# Swapping residues on a minibinder for a Klebsiella DUF4214 protein

The target, from a Klebsiella DUF4214 domain-containing protein: MRYDIKEKYLKIHLIKTTYKTLLGRPADSDGLKNYLNAIANKSLAESAELLNSSLMHSDEFIAFTKSRMSSDKFSYTPQALRKVRTSS

The starting 72-residue minibinder: SEIIEYIERLFRRAEKLQNKTLELILRSFYNALNSIGEDPEEYGEELVEEAKEIVVEELEKIEEKIKELEAQ

Predicted structure:
């Protein structure tokens, strides 16, 4: 089955925005490449589910939330975990 | 944008169901479409329109799942 260019385009943006949403940074080239390979044969919904689950369980995500909780100046729960972006 | 409004309507229905998996999927679709809109020159308008078609097909499947859950 041929790789669908328009589907790859969507998956690239899915990866980029999930990195930004969960980790607060752009996806690096290795992360983008590795996730594109991991989701190549998955639906968009399956890809979104995999990306969110994988990044939320990553050491970086866990360290990010712990770092913000343990900071003397920032002892509050990280905002990224508490808020859902809703626009209309 | 009609697609964005559709995502928002489905997102509100997923919230009422307290279905976090569907909420995360819909939020990811929303963010990906907005990301494409911020950088249209990289991929061209034709690819953007084709990407929208793919998302609509996925949204229709998600809506069918939501209807099943609402009927329970």
């Amino acid at each position: 089955m041929r790789y669908d260019i328009k589907e790859k385009y969507l998956k690239i943006h899915l990866i980029k925005t999930t990195y930004k949403t969960l980790l607060g940074r752009p996806a690096d080239s290795d992360g983008l490449k590795n996730y594109l390979n991991a989701i190549a044969n998955k639906s968009l919904a399956e890809s979104a589910e995999l990306l969110n689950s994988s990044l939320m369980h990553s050491d970086e995500f866990i360290a990010f939330t712990k770092s913000r909780m343990s900071s003397d100046k920032f002892s509050y729960t990280p905002q990224a975990l508490r808020k859902v972006r809703t626009s209309s | 944008s009609e697609i964005i409004e559709y995502i928002e309507r489905l997102f509100r229905r997923a919230e009422k169901l307290q279905n976090k998996t569907l909420e995360l999927i819909l939020r990811s679709f929303y963010n990906a479409l907005n990301s494409i809109g911020e950088d249209p020159e990289e991929y061209g308008e034709e690819l953007v329109e084709e990407a929208k078609e793919i998302v609509v097909e996925e949204l229709e499947k998600i809506e069918e799942k939501i209807k099943e859950l609402e009927a329970q």

The binder initially lays its second and third helices across a helical site. Target L10, L14, L44 and A45 offer nonpolar surface, bordered by K6, Y9, H13, T17, T21 and N52. All structures and binding changes here are predictions, not measurements. Each variant is built on the best design so far, the parent.

## S35Q and I54W

Predicted binding deteriorates sharply versus the parent. Binder S35 originally hydrogen-bonds to target H13, while I54 rests on target K6 and L10. Both replacements are larger, so crowding is plausible, but the variant has no reliable pose to check.

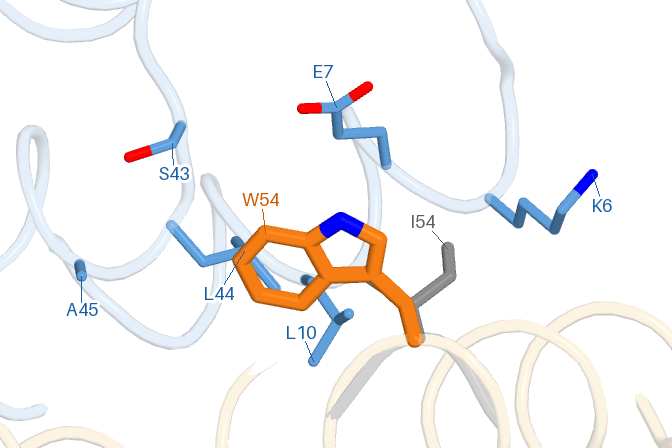
I54W overlaid on the parent's pose near target K6, L10 and L44, with the old side chain gray, the new one orange and target residues blue. In every panel, a dashed line is a polar contact in that particular model; the description keeps to bonds found in a majority of the models.

## R27K and N31R

The binding outlook is likely neutral. Neither arginine nor lysine at binder 27 holds a steady contact. R31 gives up asparagine's hydrogen bond to target T21 but lies against T17 and T21, so packing may compensate.

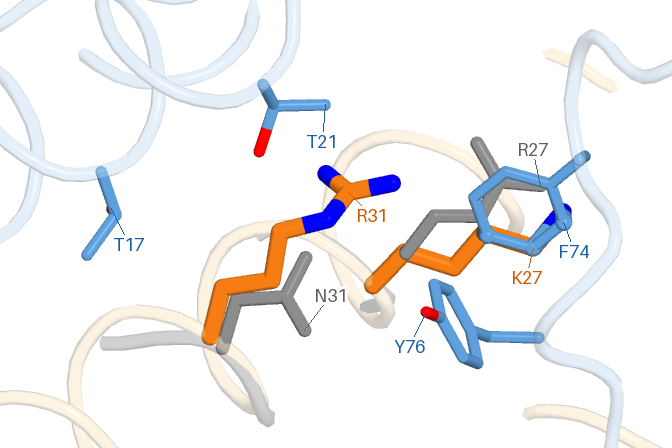
N31R and R27K near target T17, T21 and Y76, with the old binder overlaid on the new pose.

## L24Q, F29L and I36V

The modelled complex shows essentially unchanged binding. Binder Q24 only grazes target N52 and M56, L29 keeps target L44 but loses A45, and V36 retains only target H13. Binder E58 picks up packing against target A45. These edges apparently tolerate some trimming.

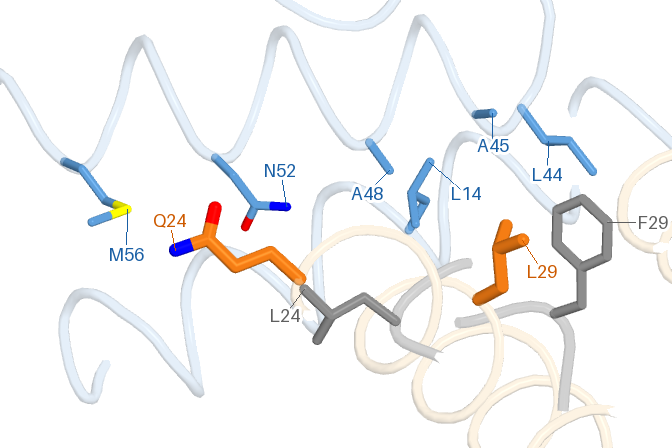
F29L and L24Q with target L44, A45, N52 and M56.

## A32E

Predicted binding falls steeply. The methyl of binder A32 sits against target H13 and L14, and glutamate leaves no trustworthy pose. A longer, charged side chain probably cannot fit this tight, partly nonpolar spot.

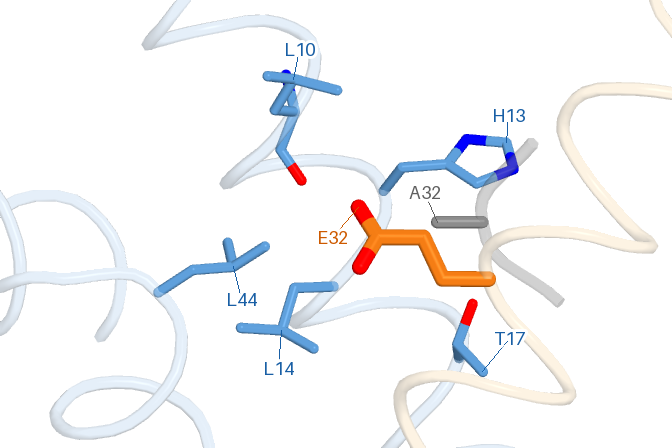
A32E among target L10, H13, L14 and T17.

## L24Y, F29S and I54V

The binding outlook is strongly negative, and placement becomes uncertain. In the parent, binder L24 touches target N52, F29 covers target L44 and A45, and I54 meets target K6 and L10. Shrinking the latter two could strip away hydrophobic packing, though no swap is isolated.

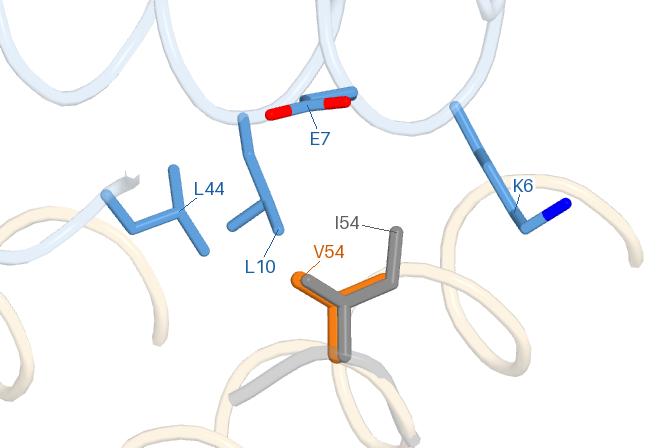
I54V overlaid on the parent's pose beside target K6, L10 and L44.

## L24Y, R27H and Y43W

The complex shows impaired predicted binding. Binder Y24 extends beyond target N52 to M56, P78 and L81, and H27 also reaches target L81. However, W43 keeps target Y9 while losing H13. That loss may matter; added contacts alone clearly guarantee nothing.

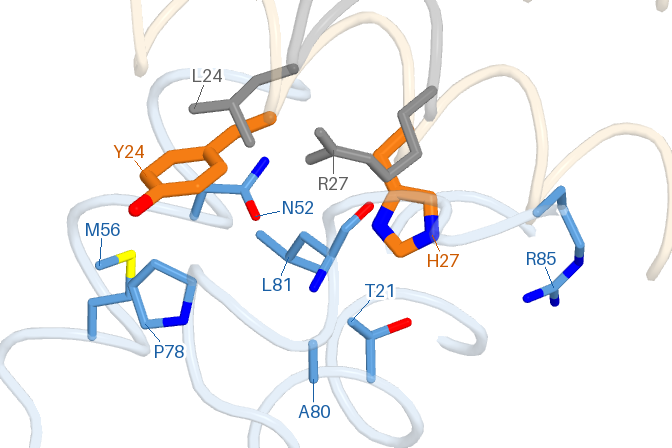
L24Y and R27H near target N52, M56, P78 and L81.

## E8H and R27T

Predicted binding improves over the parent. Neither original residue has a steady contact. Now binder H8 leans on target L81, while T27 hydrogen-bonds to target T77 and packs against P78. Binder F11 also gains target T77 and R82, although L24 leaves target N52.

Replacing two long, charged side chains may let the target's C-terminal stretch settle against the binder. Both swaps carry forward.

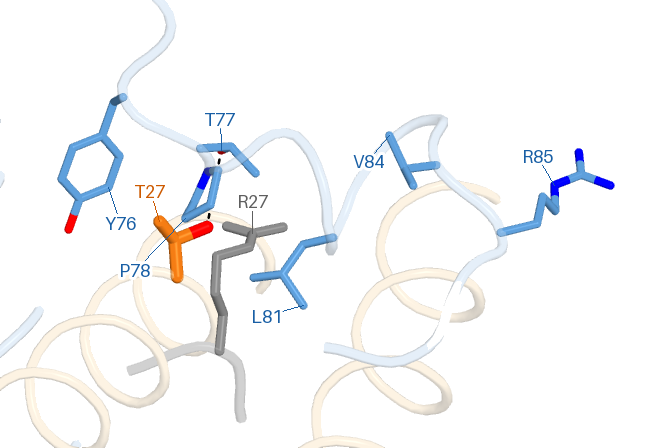
R27T beside target T77, P78 and L81.

## S35H

The binding outlook is strongly negative. Histidine retains the hydrogen bond to target H13 and adds contacts with K16 and T17, while binder L47 loses target K6. The contacts don't explain so large a drop, though the ring might strain a spot that suits serine.

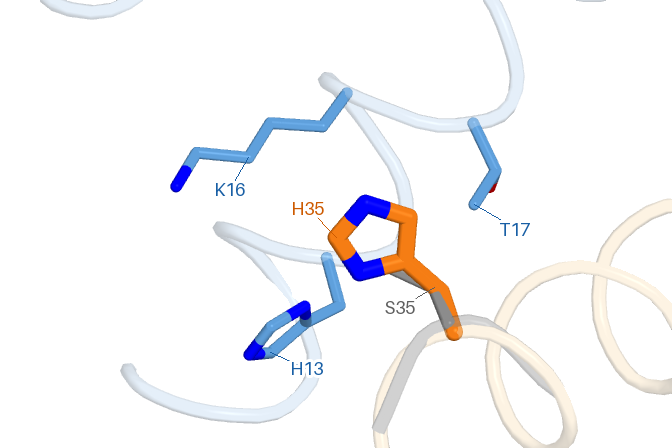
S35H with target H13, K16 and T17.

## A51L, E57S and E58I

The modelled complex shows badly impaired binding, without a dependable pose. In the parent, binder A51 touches target L10, E57 hydrogen-bonds to target Y3, and E58 packs on target L44 while bonding to the A45 backbone. Isoleucine cannot make that side-chain bond, which is one possible cause.

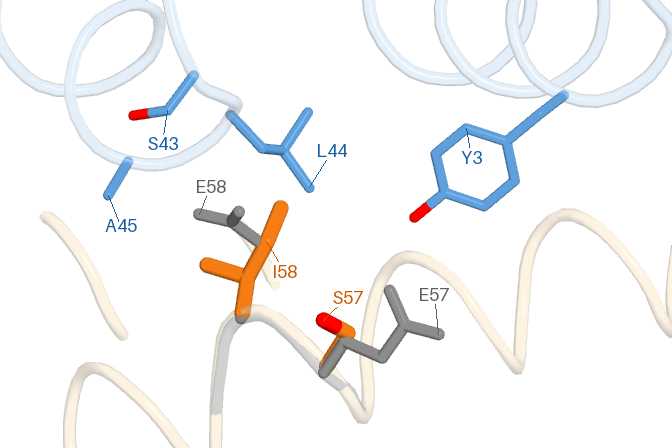
E58I and E57S overlaid on the parent's pose near target Y3, L44 and A45.

## H8K and A32D

Predicted binding deteriorates drastically, with no convincing pose. The swaps replace the binder's ring against target L81 and put a carboxylate beside target H13 and L14. Given A32E, I suspect the aspartate, but H8K could contribute.

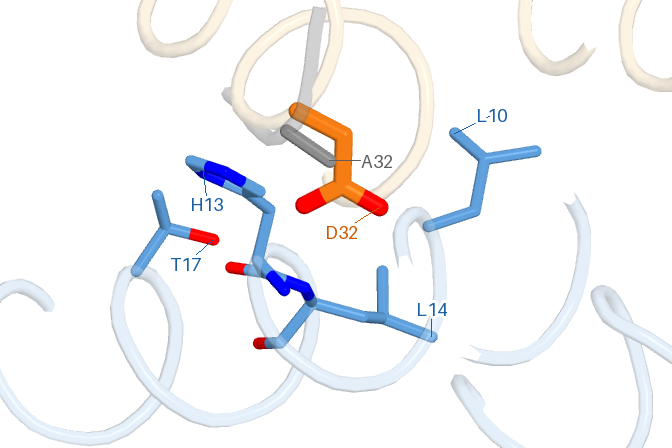
A32D overlaid on the parent's pose among target H13, L14 and T17.

## E15R

The binding outlook is likely positive. Binder E15 merely brushes target R82, whereas arginine hydrogen-bonds to its backbone. Arginine's reach and hydrogen-bond donors suit a backbone carbonyl, which may outweigh losing binder F11's contact with target R82 and binder T27's bond to target T77. This becomes the parent.

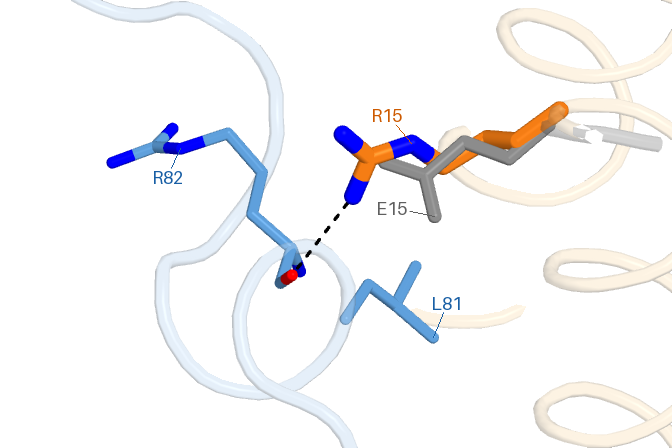
E15R near target L81 and R82.

## K20F, E50K and V55N

The complex shows severely impaired predicted binding and cannot be placed reliably. Binder K20 hardly touches target Y76, but E50 forms a salt bridge with target K6 and V55 packs against target L10. Charge repulsion and a polar amide against leucine are both plausible penalties.

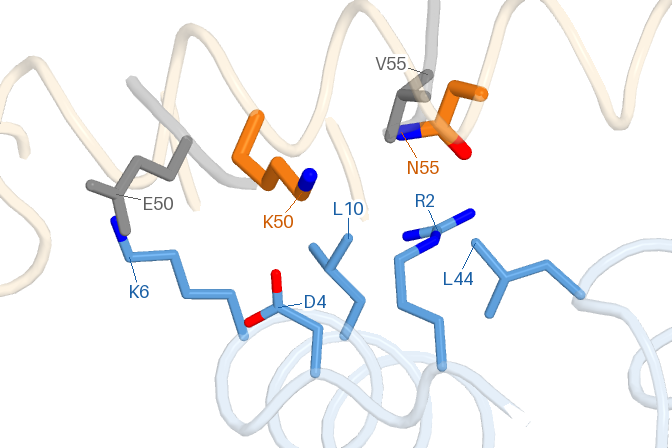
E50K and V55N with target K6, L10 and L44.

## F29L and D39V

Predicted binding weakens versus the parent. Binder L29 again loses target A45, and loop position 39 stays marginal near target H13. Binder T27 loses target T77, while Y30 and Y43 gain contacts. F29L was tolerated in different company, so D39V is a suspect, but the contacts give no clear explanation.

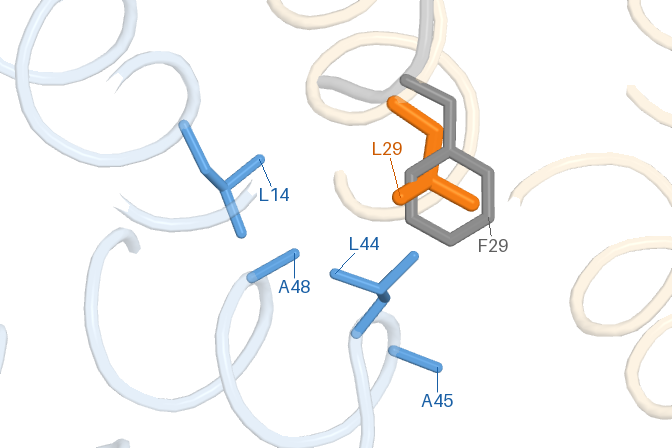
F29L near target L14, L44 and A45.

## I36V, L47M and A51M

The binding outlook is likely positive. Binder V36 withdraws from target Y9 and L10, and M47 keeps K6 but releases Y9. Meanwhile M51 spans target K6, Y9 and L10, where alanine reached only L10. Binder Y43 also gains packing and a hydrogen bond with target H13.

This looks like cooperative repacking, with flexible methionine filling space its neighbours vacate. All three carry forward.

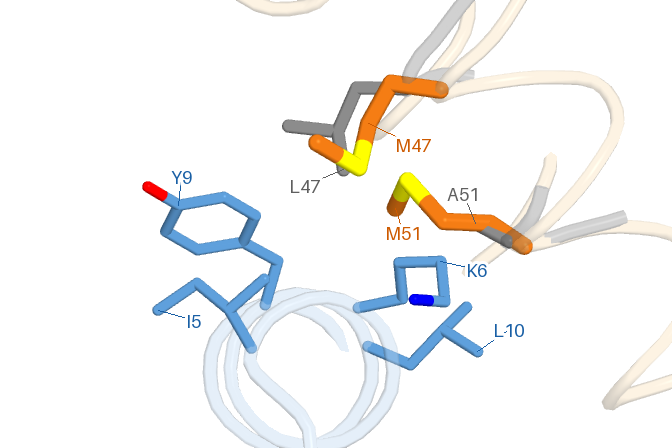
A51M and L47M against target K6, Y9 and L10.

## I25W, T27M and M51F

The modelled complex shows greatly impaired binding, with no settled pose. The parent fits binder I25 against target A45, A48 and E49, T27 against target P78 and L81, and M51 against target K6, Y9 and L10. Adding bulk at all three probably overfills the interface.

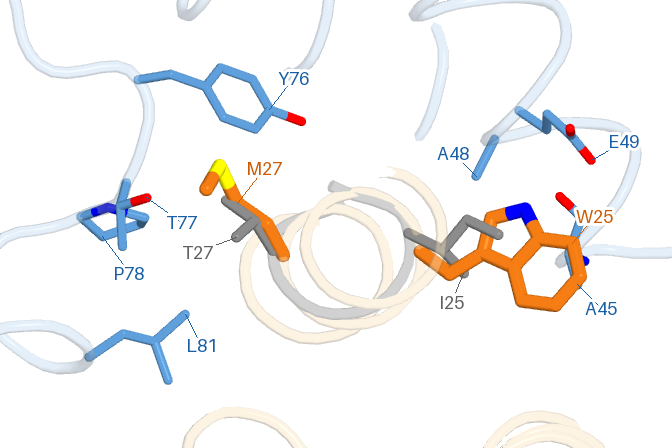
I25W and T27M overlaid on the parent's pose near target A45, A48, P78 and L81.

## R12Y and E58G

Predicted binding deteriorates. Binder 12 has no steady contact either way. Glycine at 58 loses the packing on target L44 and the bond to the A45 backbone, and binder I54 also loses target L44. E58G is the likelier cause, especially since glycine tends to destabilize helices.

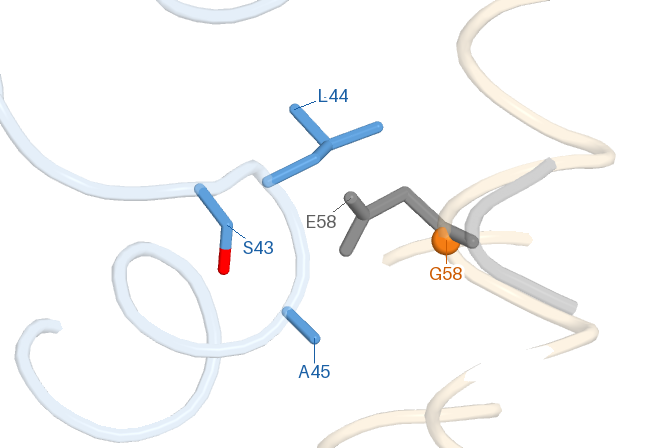
E58G beside target S43, L44 and A45.

## F29L and N31F

The binding outlook is likely neutral. Binder L29 only skims target L14 and L44. F31 trades the hydrogen bond to target T21 for packing across T17, T21 and P78, while binder E58 and I62 gain contacts around target A45. Gains and losses seem to cancel.

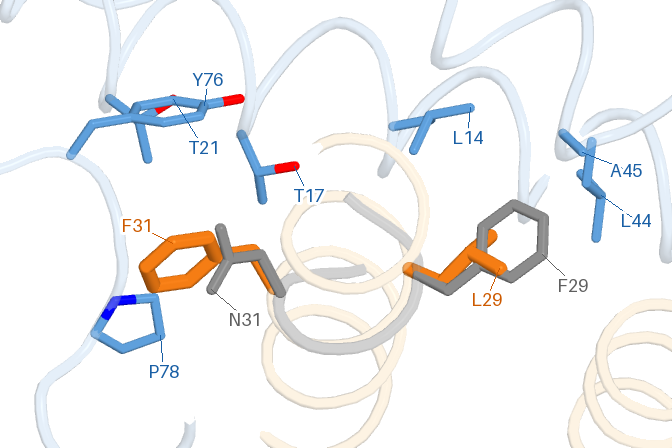
N31F and F29L with target T17, T21, L44 and P78.

## What this target wants

The best design carries E8H, E15R, R27T, I36V, L47M and A51M. Its predicted binding is far better than the start's, with a confidently modelled interface.

Final sequence: SEIIEYIHRLFRRARKLQNKTLELILTSFYNALNSVGEDPEEYGEEMVEEMKEIVVEELEKIEEKIKELEAQ

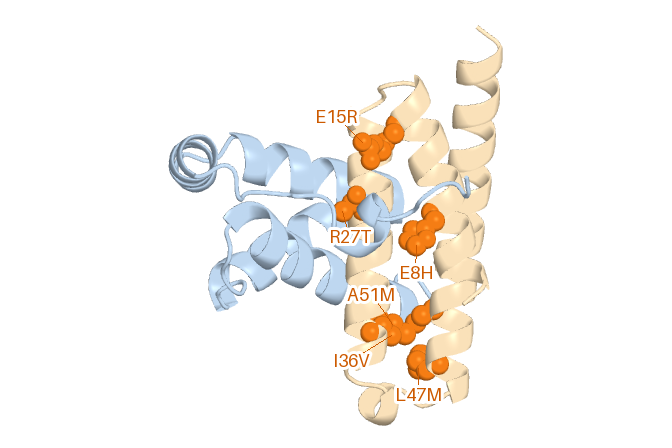
The final complex, with the target pale blue, the binder pale orange and changed side chains as orange spheres.

The predictions favor small residues at the centre: binder A32 against target H13 and L14, and S35 bonding to H13, supported by Y43. Around target K6, Y9 and L10, they favor aliphatic packing from binder M47, M51, I54 and V55, with E50 supplying a salt bridge to K6. Binder I25 and F29 cover the patch around target A45, and E58 bonds to its backbone. Binder S28 holds a hydrogen bond to target N52, though it is never varied.

For the target's C-terminal stretch, the predictions favor binder H8 and compact T27, alongside F11 and Y30. R15 helps when introduced, although its bond to target R82 is not among the final model's steady contacts. Binder 31 appears permissive, and 29 sometimes accepts leucine.

The predictions argue against acids at binder 32 and larger residues at 35. With less certainty, since these swaps come in groups, they also disfavor removing E58, reversing E50's charge, making 29 or 55 polar, and crowding 25, 51 or 54 with aromatics.